Side-chain swaps in a nanobody designed against a Rhodococcus transglycosylase

The target is a transglycosylase SLT domain-containing protein from Rhodococcus.

Target sequence: MGDHADLAAGQIPPEFEKWLPLSAAQCRELCPAILAAQLKQESGFTVGLTSPSGAQGYAQFLPGTWASYGYPVDEAGQVTGPAGAGDPNDVGDAVMAQGRYNCAVADTLRPGIESGAISGDPVALMLAGYNAGPGAVQQFGGTPPYAETQNYVTTITGTAAAYDLAR

Starting nanobody (VHH) binder, numbered sequentially along the chain: QVQLVESGGGLVQAGGTLKLSCAASGSMAGLLPLAWYRQAPGKQRELVASILTERLTIYADSVKGRFTISKDNAENTLYLRMNSLKPEDTAVYYCKALDFGYFEDTNYWGQGTQVTVSS

All structures and binding outcomes described here come from computation, and none has been measured.

The first mutant carries Asp105Glu in the binder's CDR3, and its predicted binding to the target drops. In the starting design, Asp105 only grazes target Gly64 and Thr65. Glutamate keeps the negative charge and adds a methylene group, yet the mutant cannot be placed reliably on the target. So light an original contact does not explain the loss. The starting design remains the current lead.

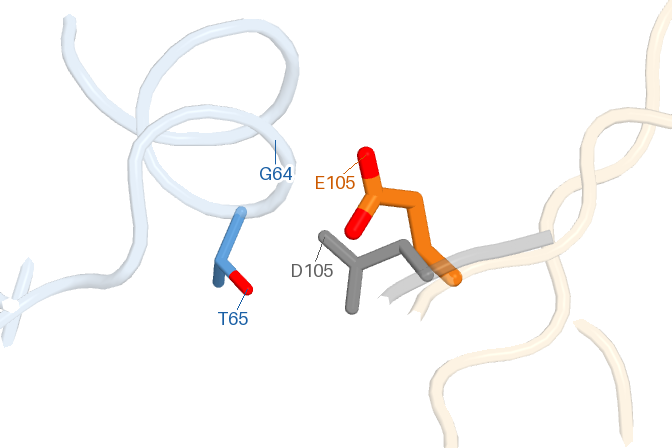
Binder swap Asp105Glu is shown near target Gly64 and Thr65, with the old side chain gray, the new one orange and the target's residues blue. In every panel, a dashed line is a polar contact in that particular model; the text counts only contacts that most of the models share.

With Leu52Gly and Ile58Phe together in CDR2, modelled binding gets worse. In the current lead, binder Leu52 rests against target Tyr69 and Tyr71 and makes a backbone hydrogen bond to Tyr69, while binder Ile58 also meets Tyr71. The mutant has no dependable bound structure. Glycine removes a hydrophobic side chain and loosens the backbone, and phenylalanine may crowd the target tyrosine beside it, so either swap could be responsible.

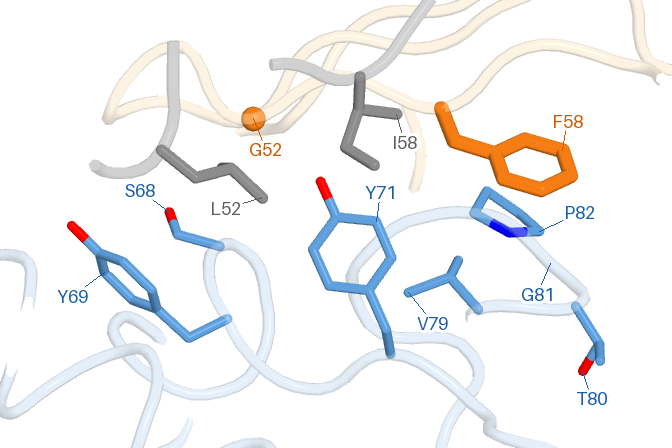
Binder swaps Leu52Gly and Ile58Phe are shown with nearby target residues, including Ser68, Tyr69 and Tyr71.

Pro33Ala in CDR1, paired with Glu54Leu in CDR2, is expected to make the nanobody a looser binder than the current lead. Binder Pro33 lies against target Ser68 and Tyr69. Binder Glu54 touches target Asp107 and makes a backbone hydrogen bond to it, which brings like charges close together. Leucine would remove that repulsion, but would also put a nonpolar group beside a charged one. The mutant's position on the target is uncertain, and the effects of the two swaps cannot be separated.

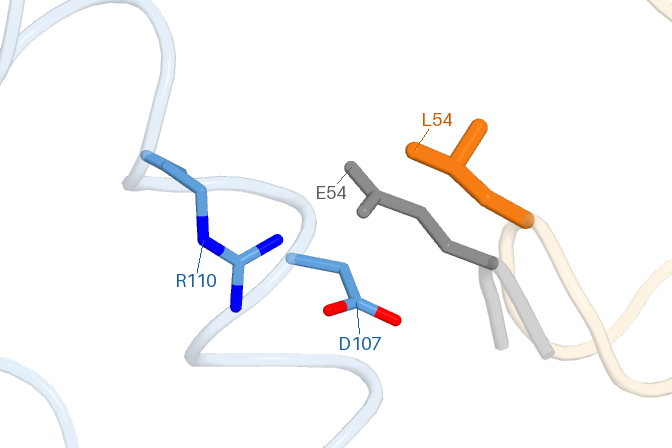
Binder swap Glu54Leu is shown near target Asp107 and Arg110, with the mutant laid onto the earlier design's pose.

Following Tyr102Phe in CDR3, predicted affinity decreases relative to the current lead. Binder Tyr102 sits against target Ala132 and forms a hydrogen bond with target Glu148. Phenylalanine keeps the ring but lacks the hydroxyl that can donate such a bond to a carboxylate. Losing that bond plausibly matters in this background, although the mutant's own contacts cannot be assigned.

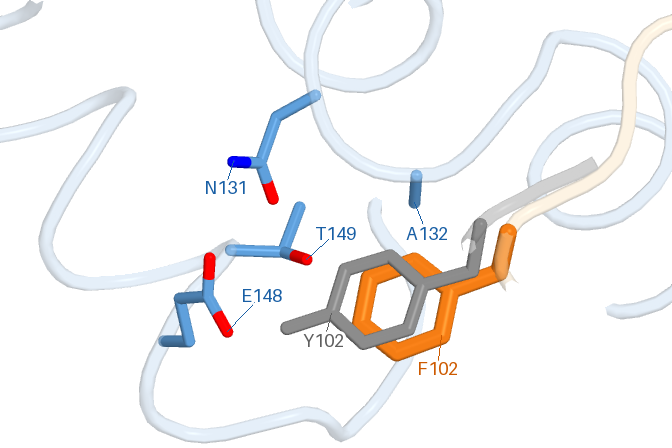
Binder swap Tyr102Phe is shown with target Asn131, Ala132, Glu148 and Thr149.

Upon Arg55Thr in CDR2 and Asp105Glu in CDR3, the complex is predicted to form less readily. Binder Arg55 hydrogen-bonds to the backbone of target Ala25 and Gln26, which the much shorter threonine probably cannot reach, while binder Asp105 only skims target Gly64 and Thr65. No clear binding arrangement emerges for the mutant. Because Asp105Glu is unfavorable by itself, this result does not establish that the arginine is needed.

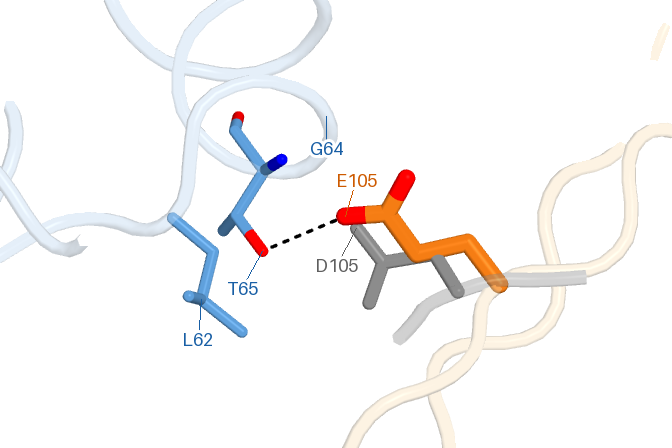
Binder swap Asp105Glu is shown beside target Leu62, Gly64 and Thr65.

Leu52Tyr in CDR2 makes computed binding weaker. The binder's leucine fits against target Tyr69 and Tyr71, with a backbone hydrogen bond to Tyr69, whereas the tyrosine mutant has no well-defined placement. A larger, more rigid side chain with a polar tip may fit poorly beside these rings. Together with the earlier mutant containing glycine, this suggests that the site suits a medium-sized aliphatic group.

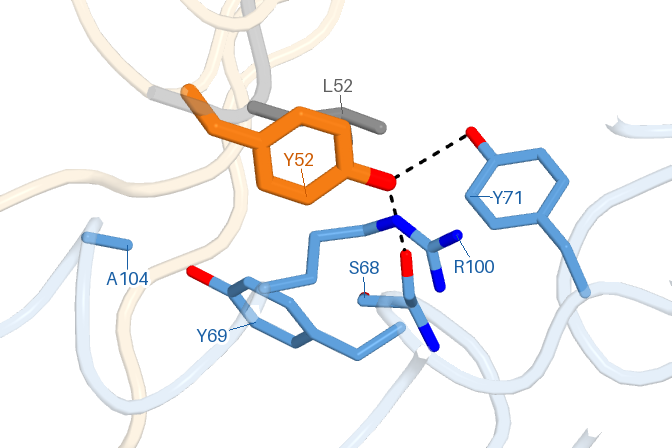
Binder swap Leu52Tyr is shown among target Ser68, Tyr69, Tyr71, Arg100 and Ala104.

Given Phe100Ile in CDR3, predicted binding drops. Binder Phe100 nestles against target Thr65, Tyr69 and Tyr101, a largely aromatic patch. Isoleucine is also hydrophobic, but it is shorter and branches next to the backbone. Its contacts are unresolved, and a reasonable inference is that it cannot cover the patch as a flat ring does.

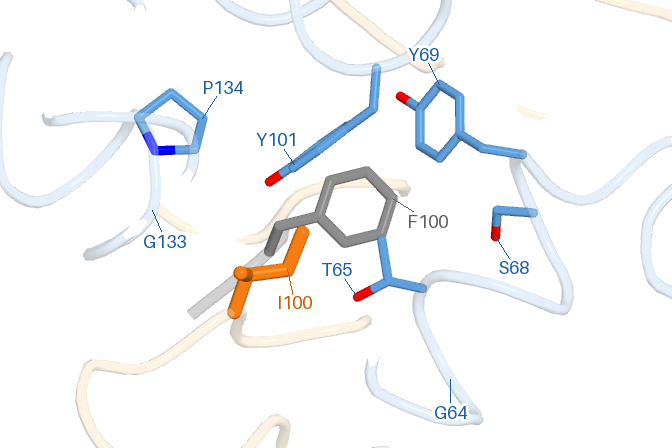
Binder swap Phe100Ile is shown with surrounding target residues, including Thr65, Tyr69, Tyr101 and Pro134.

When it comes to Phe100Tyr, modelled binding gets worse. This swap retains the ring that meets target Thr65, Tyr69 and Tyr101 and adds only a hydroxyl, yet it yields no trustworthy complex. The hydroxyl may lack either room or a hydrogen-bonding partner. The two replacements suggest that binder position 100 depends on both the shape and the nonpolar character of phenylalanine.

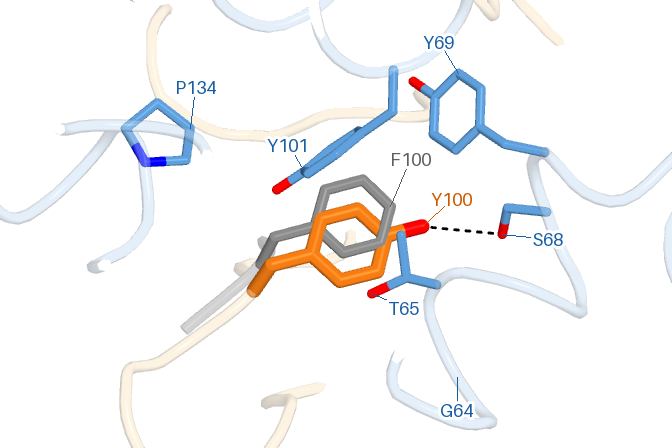
Binder swap Phe100Tyr is shown with target Gly64, Thr65, Ser68, Tyr69, Tyr101 and Pro134.

Leu56Thr in CDR2, combined with Asp105Lys in CDR3, is predicted to give a looser binder than the current lead, which is still the starting design. Binder Leu56 leans on target Arg100, and binder Asp105 lightly brushes target Gly64 and Thr65. Threonine offers less nonpolar surface to the arginine's long side chain, while lysine lengthens the side chain at position 105 and reverses its charge. With both changed and no reliable structure, the loss cannot be assigned to either.

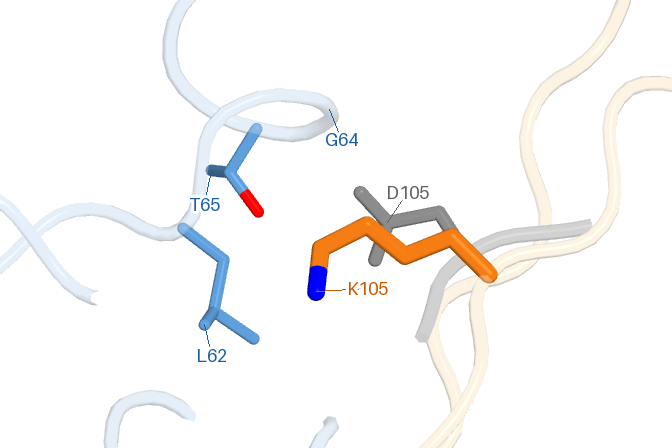
Binder swap Asp105Lys is shown beside target Leu62, Gly64 and Thr65.

Following Pro33Ser in CDR1, predicted affinity for the target increases. Where proline simply rests against target Ser68 and Tyr69, binder Ser33 forms a hydrogen bond to Ser68 and a backbone hydrogen bond to Tyr69, while still touching that tyrosine. Serine supplies both a hydroxyl and a backbone NH, which proline lacks, and these probably suit the polar groups on this target helix. Elsewhere, binder Leu32 gains contact with target Tyr101 and Pro134, and binder Lys96 gains a hydrogen bond to target Ser68, although binder Phe100 loses touch with target Tyr69. The swap is carried forward, and this mutant becomes the current lead.

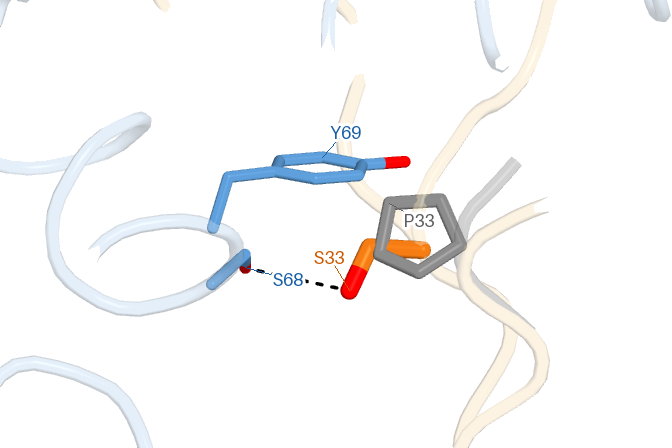
Binder swap Pro33Ser is shown with target Ser68 and Tyr69.

Upon Leu56Val in CDR2 and Phe100Ile in CDR3, the complex is expected to form less readily than with the current lead. Binder Leu56 reaches target Arg100, but the shorter valine makes no consistent contact with the target. Binder Phe100 in the current lead lies against target Leu62, Tyr101, Ala132 and Gly133. Isoleucine keeps Tyr101 and Gly133 and picks up Thr65, but gives up Leu62 and Ala132. Nearby, contact with target Glu148 passes from binder Phe103 to binder Tyr102. Both swaps shrink a hydrophobic side chain, so poorer packing at either site could account for the result, and neither is kept.

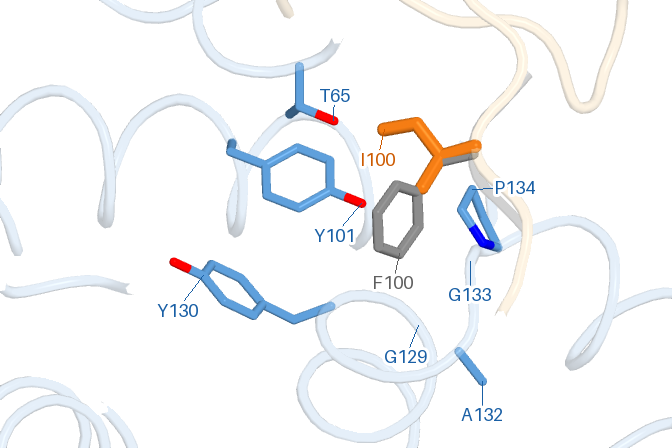
Binder swap Phe100Ile is shown with surrounding target residues, including Thr65, Tyr101, Ala132 and Gly133.

Ala29Pro in CDR1 and Leu98Asn in CDR3 together make predicted binding much weaker. In the current lead, binder Ala29 makes a backbone hydrogen bond to target Gln138, and binder Leu98 covers target Thr65 and Tyr69. The mutant settles into no convincing bound position. Proline may distort CDR1 by restricting its backbone, and asparagine places a polar amide where leucine provides nonpolar contact. Either could be costly, and the pair is discarded.

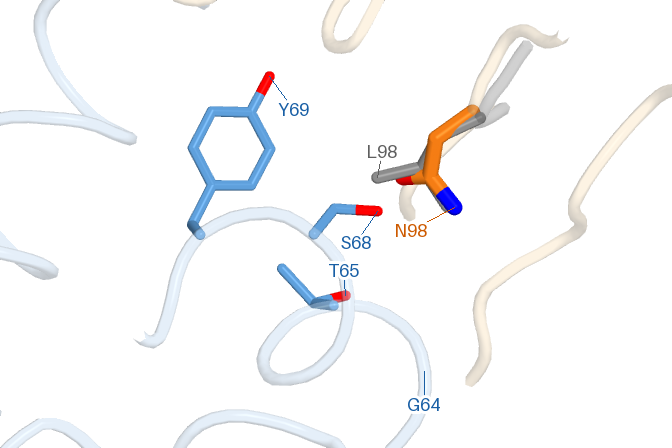
Binder swap Leu98Asn is shown with target Gly64, Thr65, Ser68 and Tyr69.

Given Leu32Asp and Ser33Thr, both in CDR1, computed binding drops sharply. Binder Leu32 occupies a hydrophobic patch formed by target Tyr101, Ala104 and Pro134, where burying a carboxylate would probably carry a large penalty. Threonine keeps the hydroxyl of binder Ser33, but its extra methyl group could disturb the hydrogen bonds to target Ser68 and Tyr69. The new contacts cannot be determined and neither swap is tested alone, so both explanations remain tentative. The current lead is unchanged.

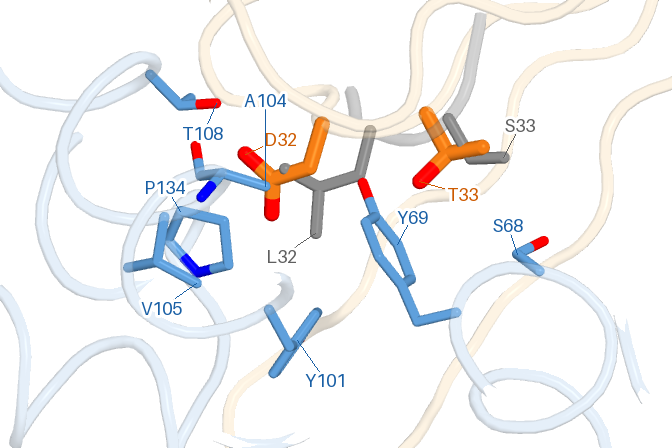
Binder swaps Leu32Asp and Ser33Thr are shown near target Ser68, Tyr69, Tyr101, Ala104 and Pro134, with the mutant laid onto the earlier design's pose.

With Ala29Asp in CDR1 and Tyr102Phe in CDR3, modelled binding gets far better. The backbone hydrogen bond between binder Ala29 and target Gln138 is lost, and Asp29 makes only glancing contact with target Thr108 and Gln138. Binder Tyr102 in the current lead touches target Ala132 and Tyr146 and shares a backbone-to-backbone hydrogen bond with Ala132. Phe102 keeps that bond and the Tyr146 contact but no longer presses against Ala132. Its neighbor, binder Phe103, gains its own backbone-to-backbone bond with target Ala132 and comes to lie against Tyr146.

Closer backbone pairing between CDR3 and the target may underlie the gain, but neither swap can take sole credit. Tyr102Phe alone is unfavorable in the starting design, where the tyrosine hydrogen-bonds to target Glu148. That bond is absent from the design carrying Ser33, so the hydroxyl may have become dispensable, or Asp29 may help in a way its sparse contacts do not reveal. Both swaps are carried forward into the current lead.

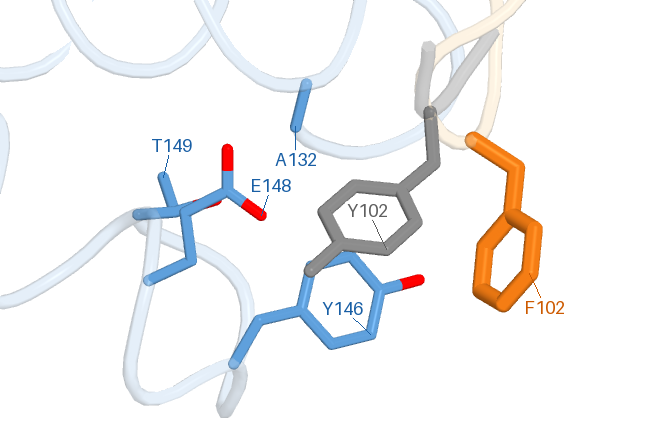
Binder swap Tyr102Phe is shown with target Ala132, Tyr146, Glu148 and Thr149.

Following Glu54Tyr in CDR2, predicted affinity decreases greatly relative to the current lead. Binder Glu54 still lies close to the like-charged target Asp107 and makes a backbone hydrogen bond to it, but here it also forms a salt bridge with target Arg110. Tyrosine is bulkier and cannot form that bridge, and the mutant has no credible placement on the target. The glutamate's favorable interactions appear to outweigh the nearby repulsion, a reading compatible with the earlier mutant containing Glu54Leu. The swap is not kept.

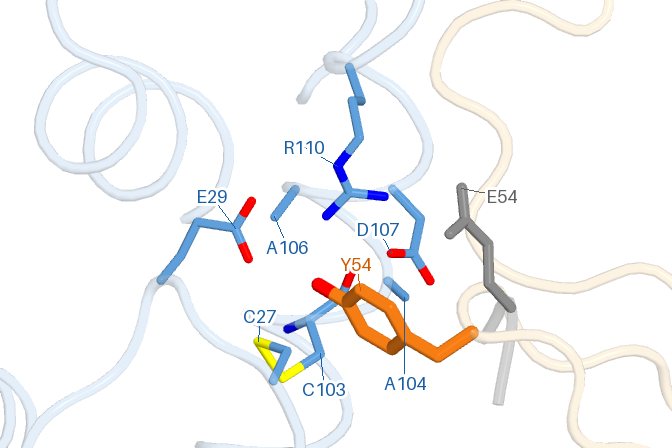
Binder swap Glu54Tyr is shown near target Cys103, Ala104, Asp107 and Arg110, with the mutant laid onto the earlier design's pose.

The best design overall carries Ala29Asp, Pro33Ser and Tyr102Phe. It is predicted to bind far better than the starting nanobody, and its interface is modelled with moderate confidence.

Final binder sequence: QVQLVESGGGLVQAGGTLKLSCAASGSMDGLLSLAWYRQAPGKQRELVASILTERLTIYADSVKGRFTISKDNAENTLYLRMNSLKPEDTAVYYCKALDFGFFEDTNYWGQGTQVTVSS

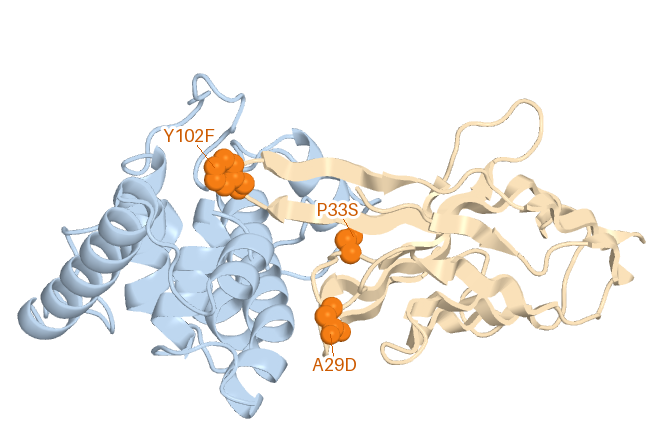
The whole final complex is shown with the target pale blue, the binder pale orange and the side chains that differ from the start as orange spheres.

The predictions favor a binder that covers the target surface around Thr65, Tyr69, Tyr71 and Tyr101 with closely fitted nonpolar side chains and satisfies the polar groups beside it. In CDR1, that means leucine at position 32 against target Tyr101, Ala104 and Pro134, and serine at position 33 to hydrogen-bond with target Ser68 and Tyr69. The serine is the only swap predicted to help on its own. In CDR2, the favored residues are aliphatic Leu52 and Ile58 against the target's tyrosines, Leu56 long enough to reach target Arg100, and acidic Glu54 paired with target Arg110. Binder Thr53 adds contact with target Cys103 and Ala104, although no mutant tests it.

In CDR3, the predictions favor leucine at position 98 over target Thr65 and Tyr69, and phenylalanine at position 100 against target Leu62, Tyr101 and the stretch from Ala132 to Pro134. Phenylalanines at binder positions 102 and 103 meet target Tyr146 while their backbones pair with target Ala132, though Phe102 is favored only in the company of Asp29 and Ser33. Short, acidic Asp105 of the binder hydrogen-bonds to target Gly64 and Thr65 in the final model, and the untested binder residues Lys96 and Asn107 bond to target Ser68 and Gly64, respectively.

The predictions disfavor tyrosine at binder positions 52, 54 and 100, isoleucine at 100, and a longer side chain at 105. On the less direct evidence of paired swaps, they also argue against shortening Leu56, placing glycine at 52 or proline at 29, and putting charged or polar groups in place of Leu32 or Leu98.